# Substitutions in a minibinder against a bacterial acylphosphatase

The target was an acylphosphatase from Pseudomonadota, an enzyme of the family that hydrolyses acyl phosphates. Its site for the binder combined the start of a helix, neighbouring strand positions and loops rich in glycine and proline, with several arginines among them.

Target sequence: MTDDRSPDEDMSAPAARDAPAPVAGTAPGDRVTMALAITGRVQGVGYRWWFEGQARRYGLDGWVRNRRDGSVEALISGPRAAVQTVIRRAQDGPPAARVEAVRSSPAEAPDGPGFRRKPTV

Starting design, a helical minibinder of 65 residues: SIIEIRRRRLERIRDWLRFMIKVLDGDIERAGKDPGAPADYLDPKEARKNVQATLDETLAELAAL

In silico complex, binder last:
Amino acid sequence: MTDDRSPDEDMSAPAARDAPAPVAGTAPGDRVTMALAITGRVQGVGYRWWFEGQARRYGLDGWVRNRRDGSVEALISGPRAAVQTVIRRAQDGPPAARVEAVRSSPAEAPDGPGFRRKPTV
Amino acid sequence: SIIEIRRRRLERIRDWLRFMIKVLDGDIERAGKDPGAPADYLDPKEARKNVQATLDETLAELAAL
């Protein structure tokens, strides 16, 4: 997806600034990995596709998936500032979402680079 | 007005869900052409069904304004 075709963010208010570029040059040891548990009306609204767009825009590795309990689970890994930004944005979600909570916790890095959607569990 | 604010919000939701339907239709088409596709194509038909249900709810709310 291009910047204008990211699910909600680019369709409603394209980023005109240069902040989306990942800051891989901060410090090699300034990378973090966080697991997210996202609850609310977050399934059936395109949340995973929207979240993938956010993660890719900020250059994060990891994955996102639905859970059968109705929540969305994610793993995001990359520069601390980018990870923190995506966690904050996860509270918004796409237009149809009603996010009640985003809980984050430290986690082990993903197996490799890239961001993908995983099967529902 | 309160009604106009709600209408505009519902219209944004409608537009987003229609966009999602187009995305999911593409995912379904790609999955049919590449049966060995990565696992992240596993449920585009189920996802489309769920998004369509939400869109139907949204359209009903718009019609009731």

Structures and effects on binding alike came from computational prediction, and none was measured at the bench.

In the starting model, the binder's first helix laid Ile13, Trp16, Leu17, Met20 and Leu24 across a surface that included target Val45, Gly46, Trp49, Trp50 and Pro94 to Ala96. The second helix reached target Arg41, Gly44, Arg117, Pro119 and Thr120. Each variant carried one substitution and was compared with the running best from which it was made, initially the starting design.

## A39Y

Carrying A39Y, the modelled complex appeared about as stable as the running best. Binder Ala39, in the second helix, had rested against target Pro119, whereas the tyrosine found no lasting partner. That small contact seemed dispensable, but the ring brought no advantage and was not kept.

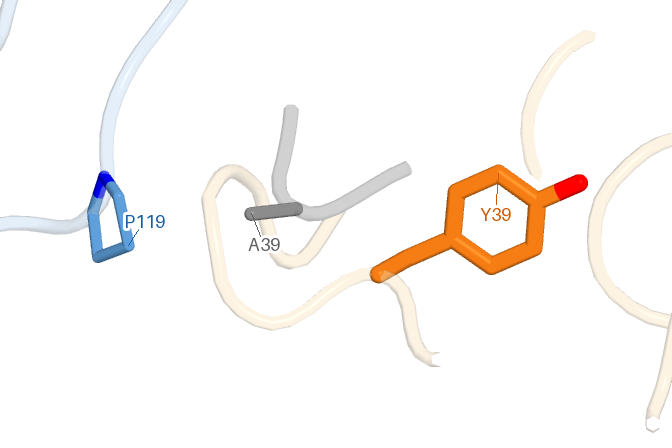
A39Y beside target Pro119, with the old side chain in gray, the new one in orange and the target in blue. Each close-up shows one of several predicted models, with close polar atoms joined by dashes; only those that persist from model to model count as bonds in the text.

## W16Y

For the W16Y variant, predicted binding deteriorated sharply. Binder Trp16, in the first helix, had contacted target Pro7, Met11, Gly46, Trp50, Pro94 and Pro95 while hydrogen bonding to the Val45 backbone. Tyrosine retained Pro94 and Pro95 and bonded to the Gly46 backbone instead, and the binder moved. A single ring probably could not fill the space of the indole while placing its donor in the same spot. Trp16 stayed.

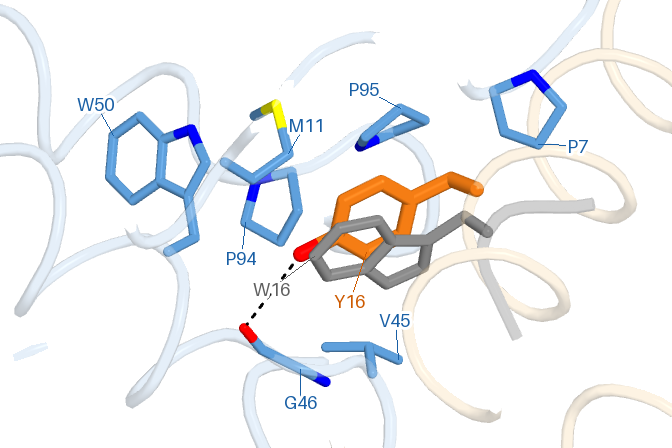
W16Y among target Pro7, Met11, Val45, Gly46, Trp50, Pro94 and Pro95.

## V51S

V51S seemed to diminish predicted affinity greatly. Binder Val51, in the second helix, had only grazed target Gly44, Val45 and Gly46, yet with serine the binder could no longer be placed reliably. Such light contacts did not explain so large a loss. The branched, nonpolar valine may have supported the binder's own packing next to this loop, and it was retained.

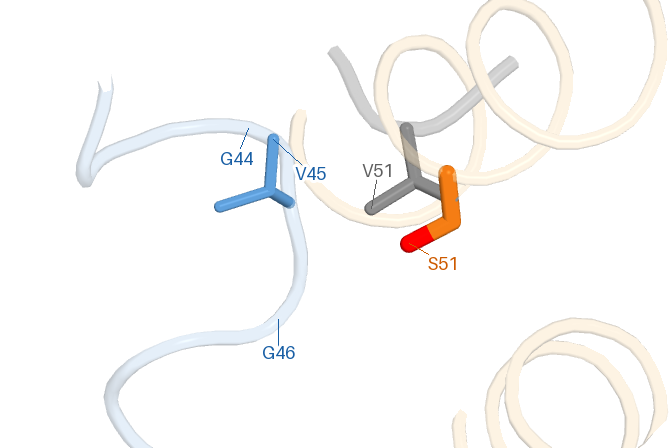
V51S next to target Gly44, Val45 and Gly46.

## D27V

According to the structural model, D27V left binding essentially unaffected. Binder Asp27, in the first helix, had formed a salt bridge with target Arg117. Valine made no persistent contact, and the binder settled in a different position. The ion pair apparently contributed little net benefit, as is common where water competes for both charges. The running best did not change.

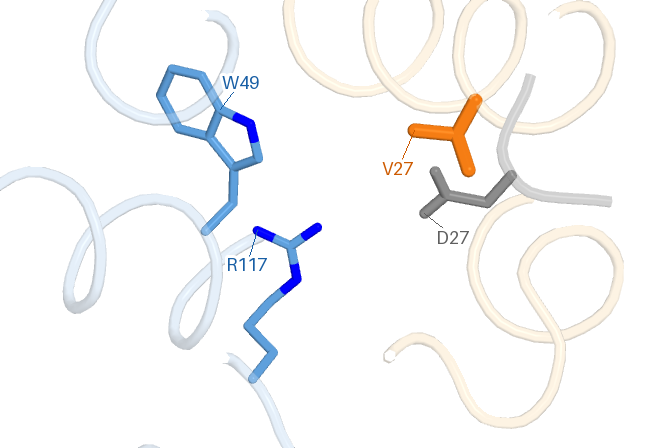
D27V with target Trp49 and Arg117.

## T54E

In the T54E variant, the computed interaction with the target was severely weakened. Binder Thr54, in the second helix, had hydrogen bonded to the backbone of target Gly44, and glutamate gave no dependable binding arrangement. A longer, charged side chain that cannot donate a hydrogen bond was probably a poor fit so close to the loop backbone. The substitution was discarded.

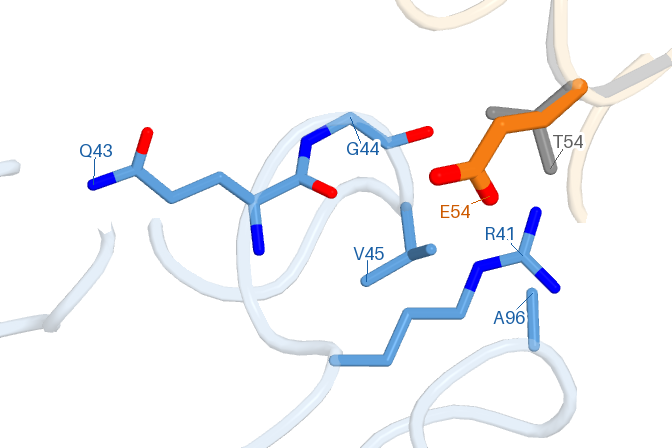
T54E, laid onto the earlier design's pose, with target Arg41, Gln43, Gly44, Val45 and Ala96.

## F19Y

Binding-wise, the F19Y variant was predicted to be improved. Binder Phe19, in the first helix, had leaned on target Met11, while the tyrosine held no consistent contact. The binder shifted, and its Leu42 came against target Arg117. The gain may have come from that repositioning or from a more polar ring suiting an exposed position, since no direct contact of the tyrosine accounted for it. F19Y became the running best.

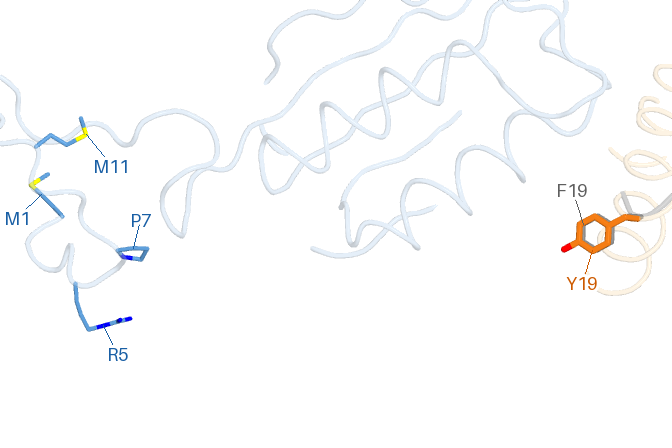
F19Y with target Met1, Arg5, Pro7 and Met11.

## D27W

Carrying D27W, the predicted complex appeared less stable than the running best. In the F19Y background, binder Asp27 had a hydrogen bond to target Trp49 as well as its salt bridge with Arg117. Tryptophan merely brushed both residues. Because valine had been tolerated here earlier, the bulk of the indole was a likelier cause than the missing charge alone. Asp27 remained.

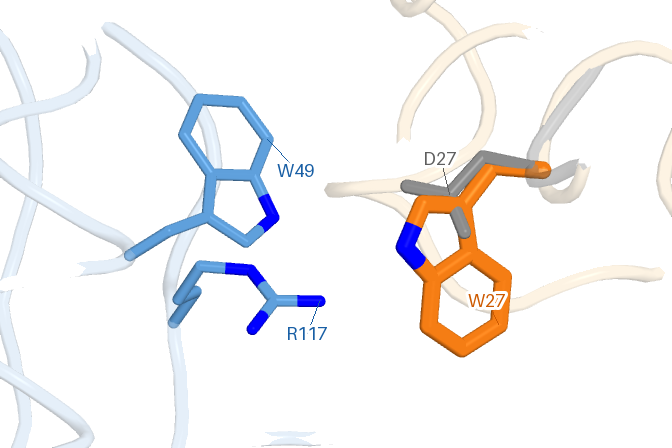
D27W near target Trp49 and Arg117, with the old binder laid onto the new pose.

## K33R

For the K33R variant, modelled binding persisted almost unchanged. Neither lysine nor arginine at this position in the binder's first helix engaged the target consistently. Exchanging one positive side chain for another outside the interface presumably altered little, and the substitution was not carried forward.

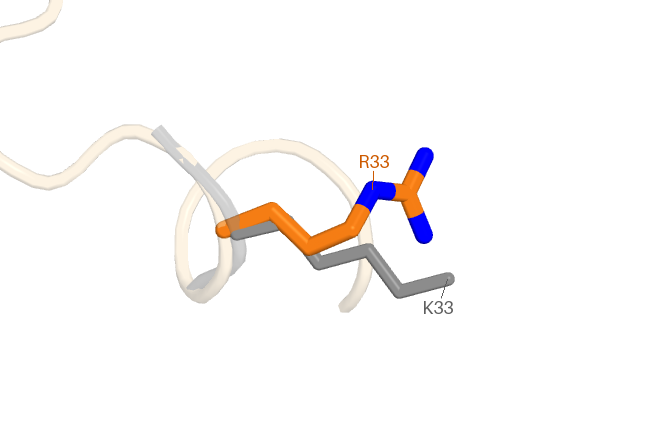
K33R, with the old binder laid onto the new pose and no target residue near enough to draw.

## A47E

A47E seemed to enhance predicted affinity. Binder Ala47, in the second helix, had touched only target Trp49. Glutamate kept that contact and added a salt bridge with target Arg48 and a hydrogen bond to the Gly46 backbone. Backbone NH groups where a loop enters a helix often welcome an anion, and with an arginine alongside, this spot probably suited a carboxylate well. The running best now carried F19Y/A47E.

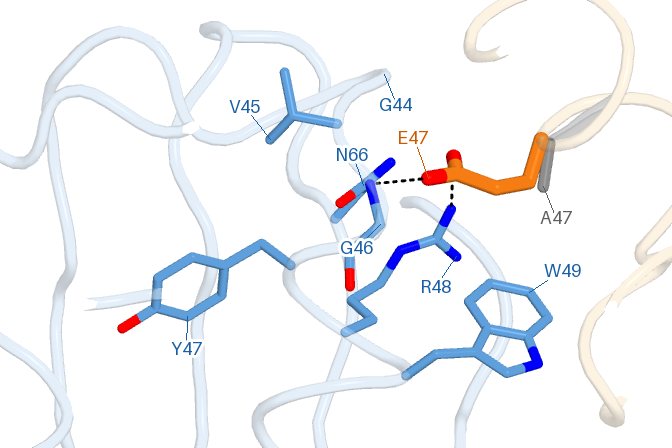
A47E with target Gly44 through Trp49 and Asn66, the old binder laid onto the new pose.

## L42M

According to the structural model, L42M made no appreciable difference to binding. Binder Leu42, in the second helix, had lain against target Arg48, Trp49 and Arg117, and methionine maintained none of these contacts. Their loss at no evident cost suggested that this position contributed little despite its closeness to the target. Leucine stayed.

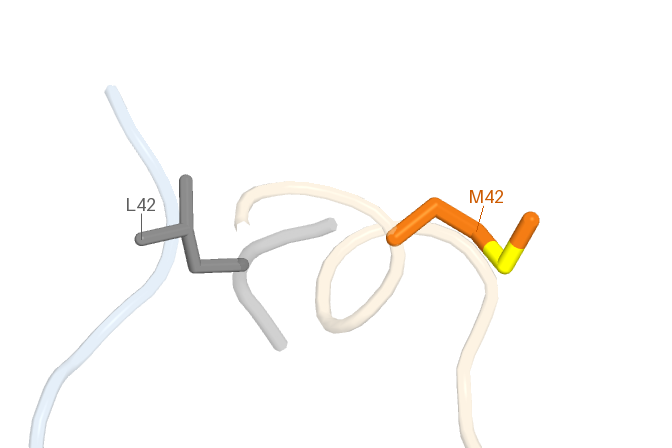
L42M, with the old binder superimposed on the new pose and no target residue close enough to show.

## E47I

In the E47I variant, the predicted interaction was greatly weakened. Isoleucine still met target Trp49 but lost the bonds to Arg48 and the Gly46 backbone. Elsewhere, binder Val23 gained contact with target Trp49, and binder Leu42 parted from Trp49 and Arg117. Both alanine and isoleucine reached the tryptophan and both fared worse than glutamate, which pointed to the carboxylate as the valuable feature. Glu47 was kept.

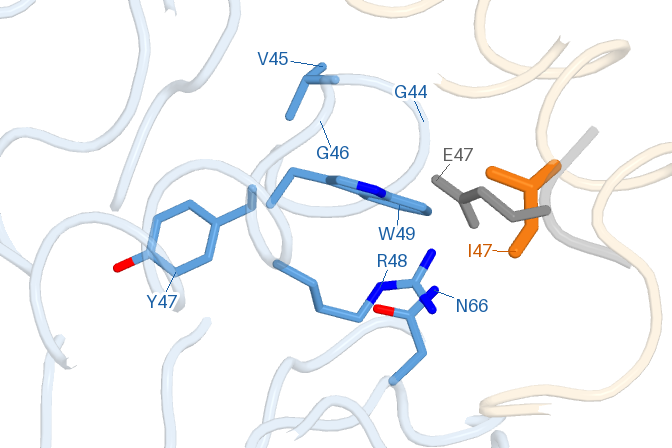
E47I with target Gly44 through Trp49 and Asn66.

## D40Y

Binding-wise, the D40Y variant was computed to be about unchanged. Binder Asp40, in the second helix, had sat against target Pro119 in the running best, whereas tyrosine only skimmed target Arg116 and Arg117. One marginal contact apparently replaced another, and the substitution was not adopted.

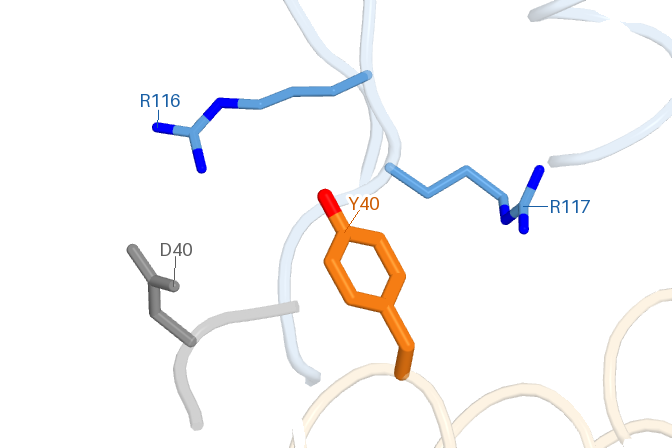
D40Y near target Arg116 and Arg117, with the old binder laid onto the new pose.

## V51A

Carrying V51A, the modelled complex appeared far less stable than the running best. Of the valine's light contacts with the target loop, alanine kept only Gly44. The binder moved, its Leu17 left target Val45, and its Asp27 lost both Trp49 and Arg117, although its Val23 reached Trp49. With alanine and serine both costly, polarity alone was an unlikely explanation. The bulk of Val51 probably helped seat the helices on the target, and it stayed.

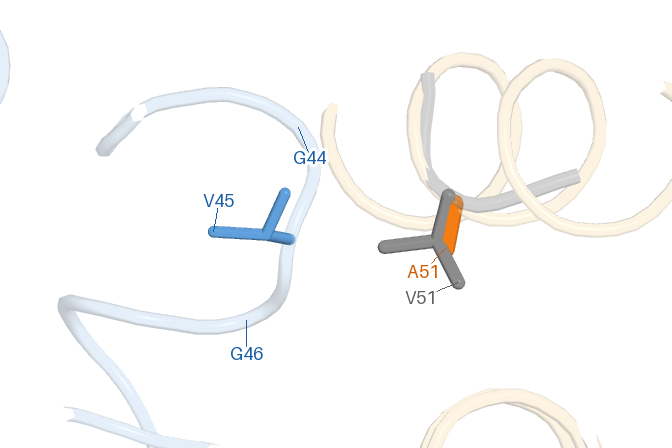
V51A next to target Gly44, Val45 and Gly46.

## D40K

For the D40K variant, binding was expected to persist much as before. In place of the aspartate's contact with target Pro119, binder Lys40 formed a hydrogen bond to target Arg117 through its own backbone, which requires no particular side chain. Acidic, aromatic and basic residues had now performed alike here, so the position seemed permissive. The running best kept Asp40.

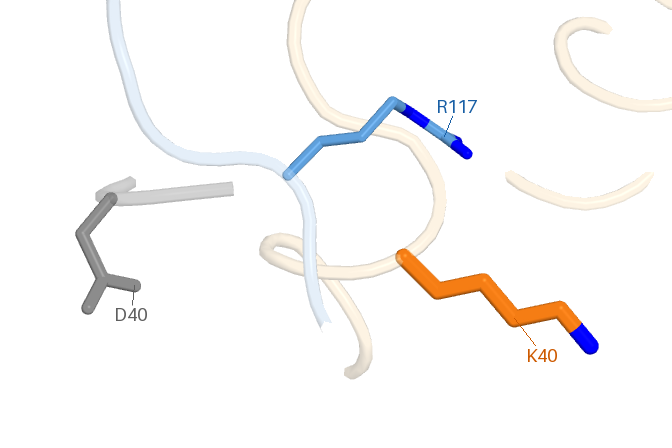
D40K beside target Arg117, with the old binder overlaid on the new pose.

## D27Q

D27Q seemed to leave predicted affinity intact. Glutamine preserved the hydrogen bond to target Trp49 and rested against that residue, but gave up the salt bridge with Arg117. Binder Leu42 also lost touch with that arginine. As with valine, the negative charge at binder position 27 appeared optional. The variant was not taken forward.

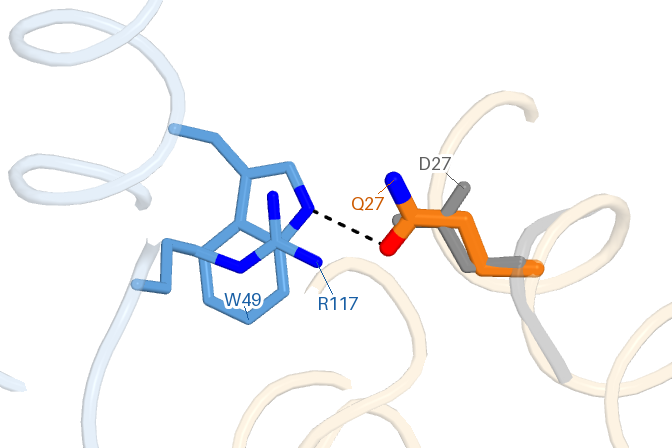
D27Q with target Trp49 and Arg117.

## P44Y

According to the structural model, P44Y increased binding to the target. Binder Pro44, in the second helix, had made no sustained contact, whereas tyrosine lay against target Trp49 and hydrogen bonded to Arg117. Nearby, binder Asp43 gained a salt bridge with target Arg48 and a hydrogen bond to Thr120, and binder Glu47 gained a bond to the target's Gly44 backbone. Binder Leu17 lost target Val45, and binder Leu42 lost Trp49 and Arg117.

A ring tipped with a hydroxyl plausibly suited the adjacent tryptophan and arginine, though removing proline may also have let the backbone adjust. The running best became F19Y/P44Y/A47E.

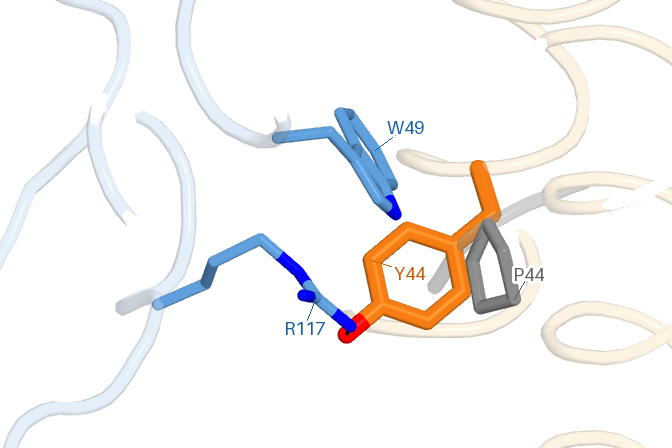
P44Y with target Trp49 and Arg117.

## E57D

In the E57D variant, the modelled interaction with the target was preserved. Binder Glu57, in the second helix, had formed a salt bridge with target Arg41. Aspartate, one methylene shorter, did not hold it, which suggested that this outlying ion pair mattered little. Glu57 remained.

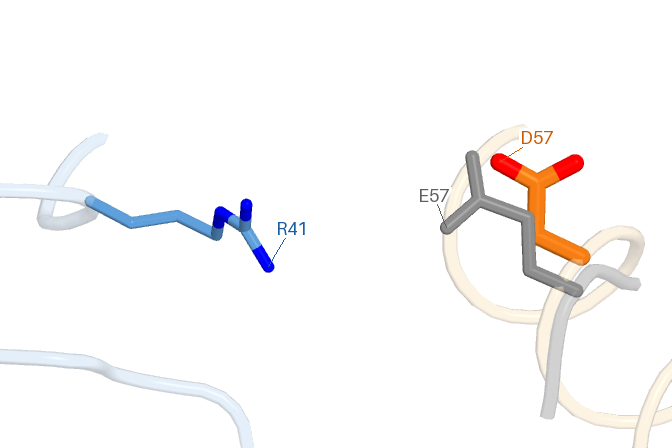
E57D beside target Arg41.

## M20I

Binding-wise, the M20I variant was essentially unchanged in the prediction. Like methionine, isoleucine at this first-helix position covered target Gly46 and Trp49. It also reached target Met11, as did binder Tyr19, while binder Leu17 lost target Ala96. Either nonpolar side chain seemed adequate for the patch, and Met20 was retained.

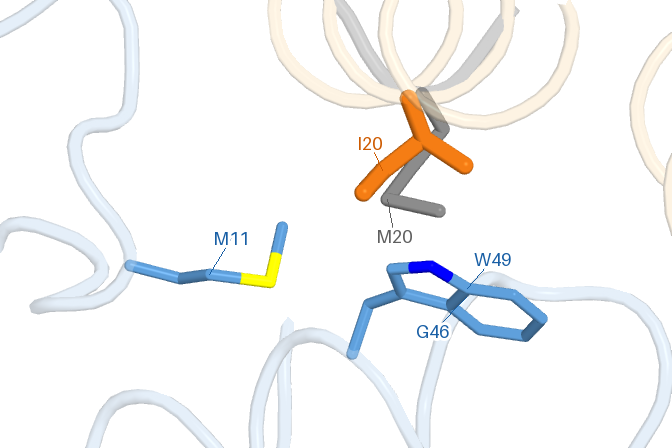
M20I with target Met11, Gly46 and Trp49, the old binder laid onto the new pose.

## The overall best: F19Y/P44Y/A47E

The best design carried F19Y/P44Y/A47E. It was predicted to bind far better than the starting design, and its interface was modelled with confidence.

Final sequence: SIIEIRRRRLERIRDWLRYMIKVLDGDIERAGKDPGAPADYLDYKEERKNVQATLDETLAELAAL

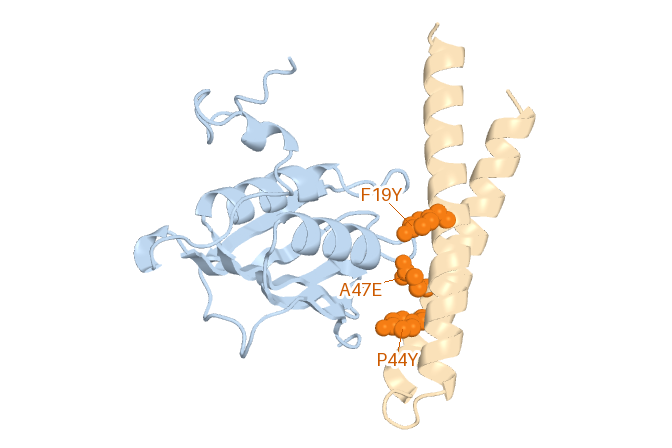
The whole final complex, with the target in pale blue, the binder in pale orange and the side chains that differ from the start as orange spheres.

## What this target wants from a binder

On the binder's first helix, the predictions favored a nonpolar face built around Trp16, which fitted against target Gly46, Trp50, Pro94 and Pro95 and bonded to the Val45 backbone. Methionine or isoleucine served at position 20. Binder Ile13, Leu17 and Leu24 completed that face but were never varied. Tyrosine was preferred to phenylalanine at 19, probably for indirect reasons.

On the second helix, they favored glutamate at 47 to engage target Arg48 and the backbone of Gly44 to Gly46, and tyrosine at 44 to span target Trp49 and Arg117. Beside the same glycine-rich loop, they favored keeping the compact, branched Val51 and Thr54 of the binder.

The changes to avoid, by these predictions, were a smaller ring at binder position 16, a bulky indole at 27, a nonpolar residue at 47, a smaller side chain at 51 and glutamate at 54. The substitutions tried at 33, 39, 40, 42 and 57 made little difference. Salt bridges to target Arg41 and Arg117 could each be given up, whereas the predictions rewarded an acidic side chain that met both an arginine and the loop backbone.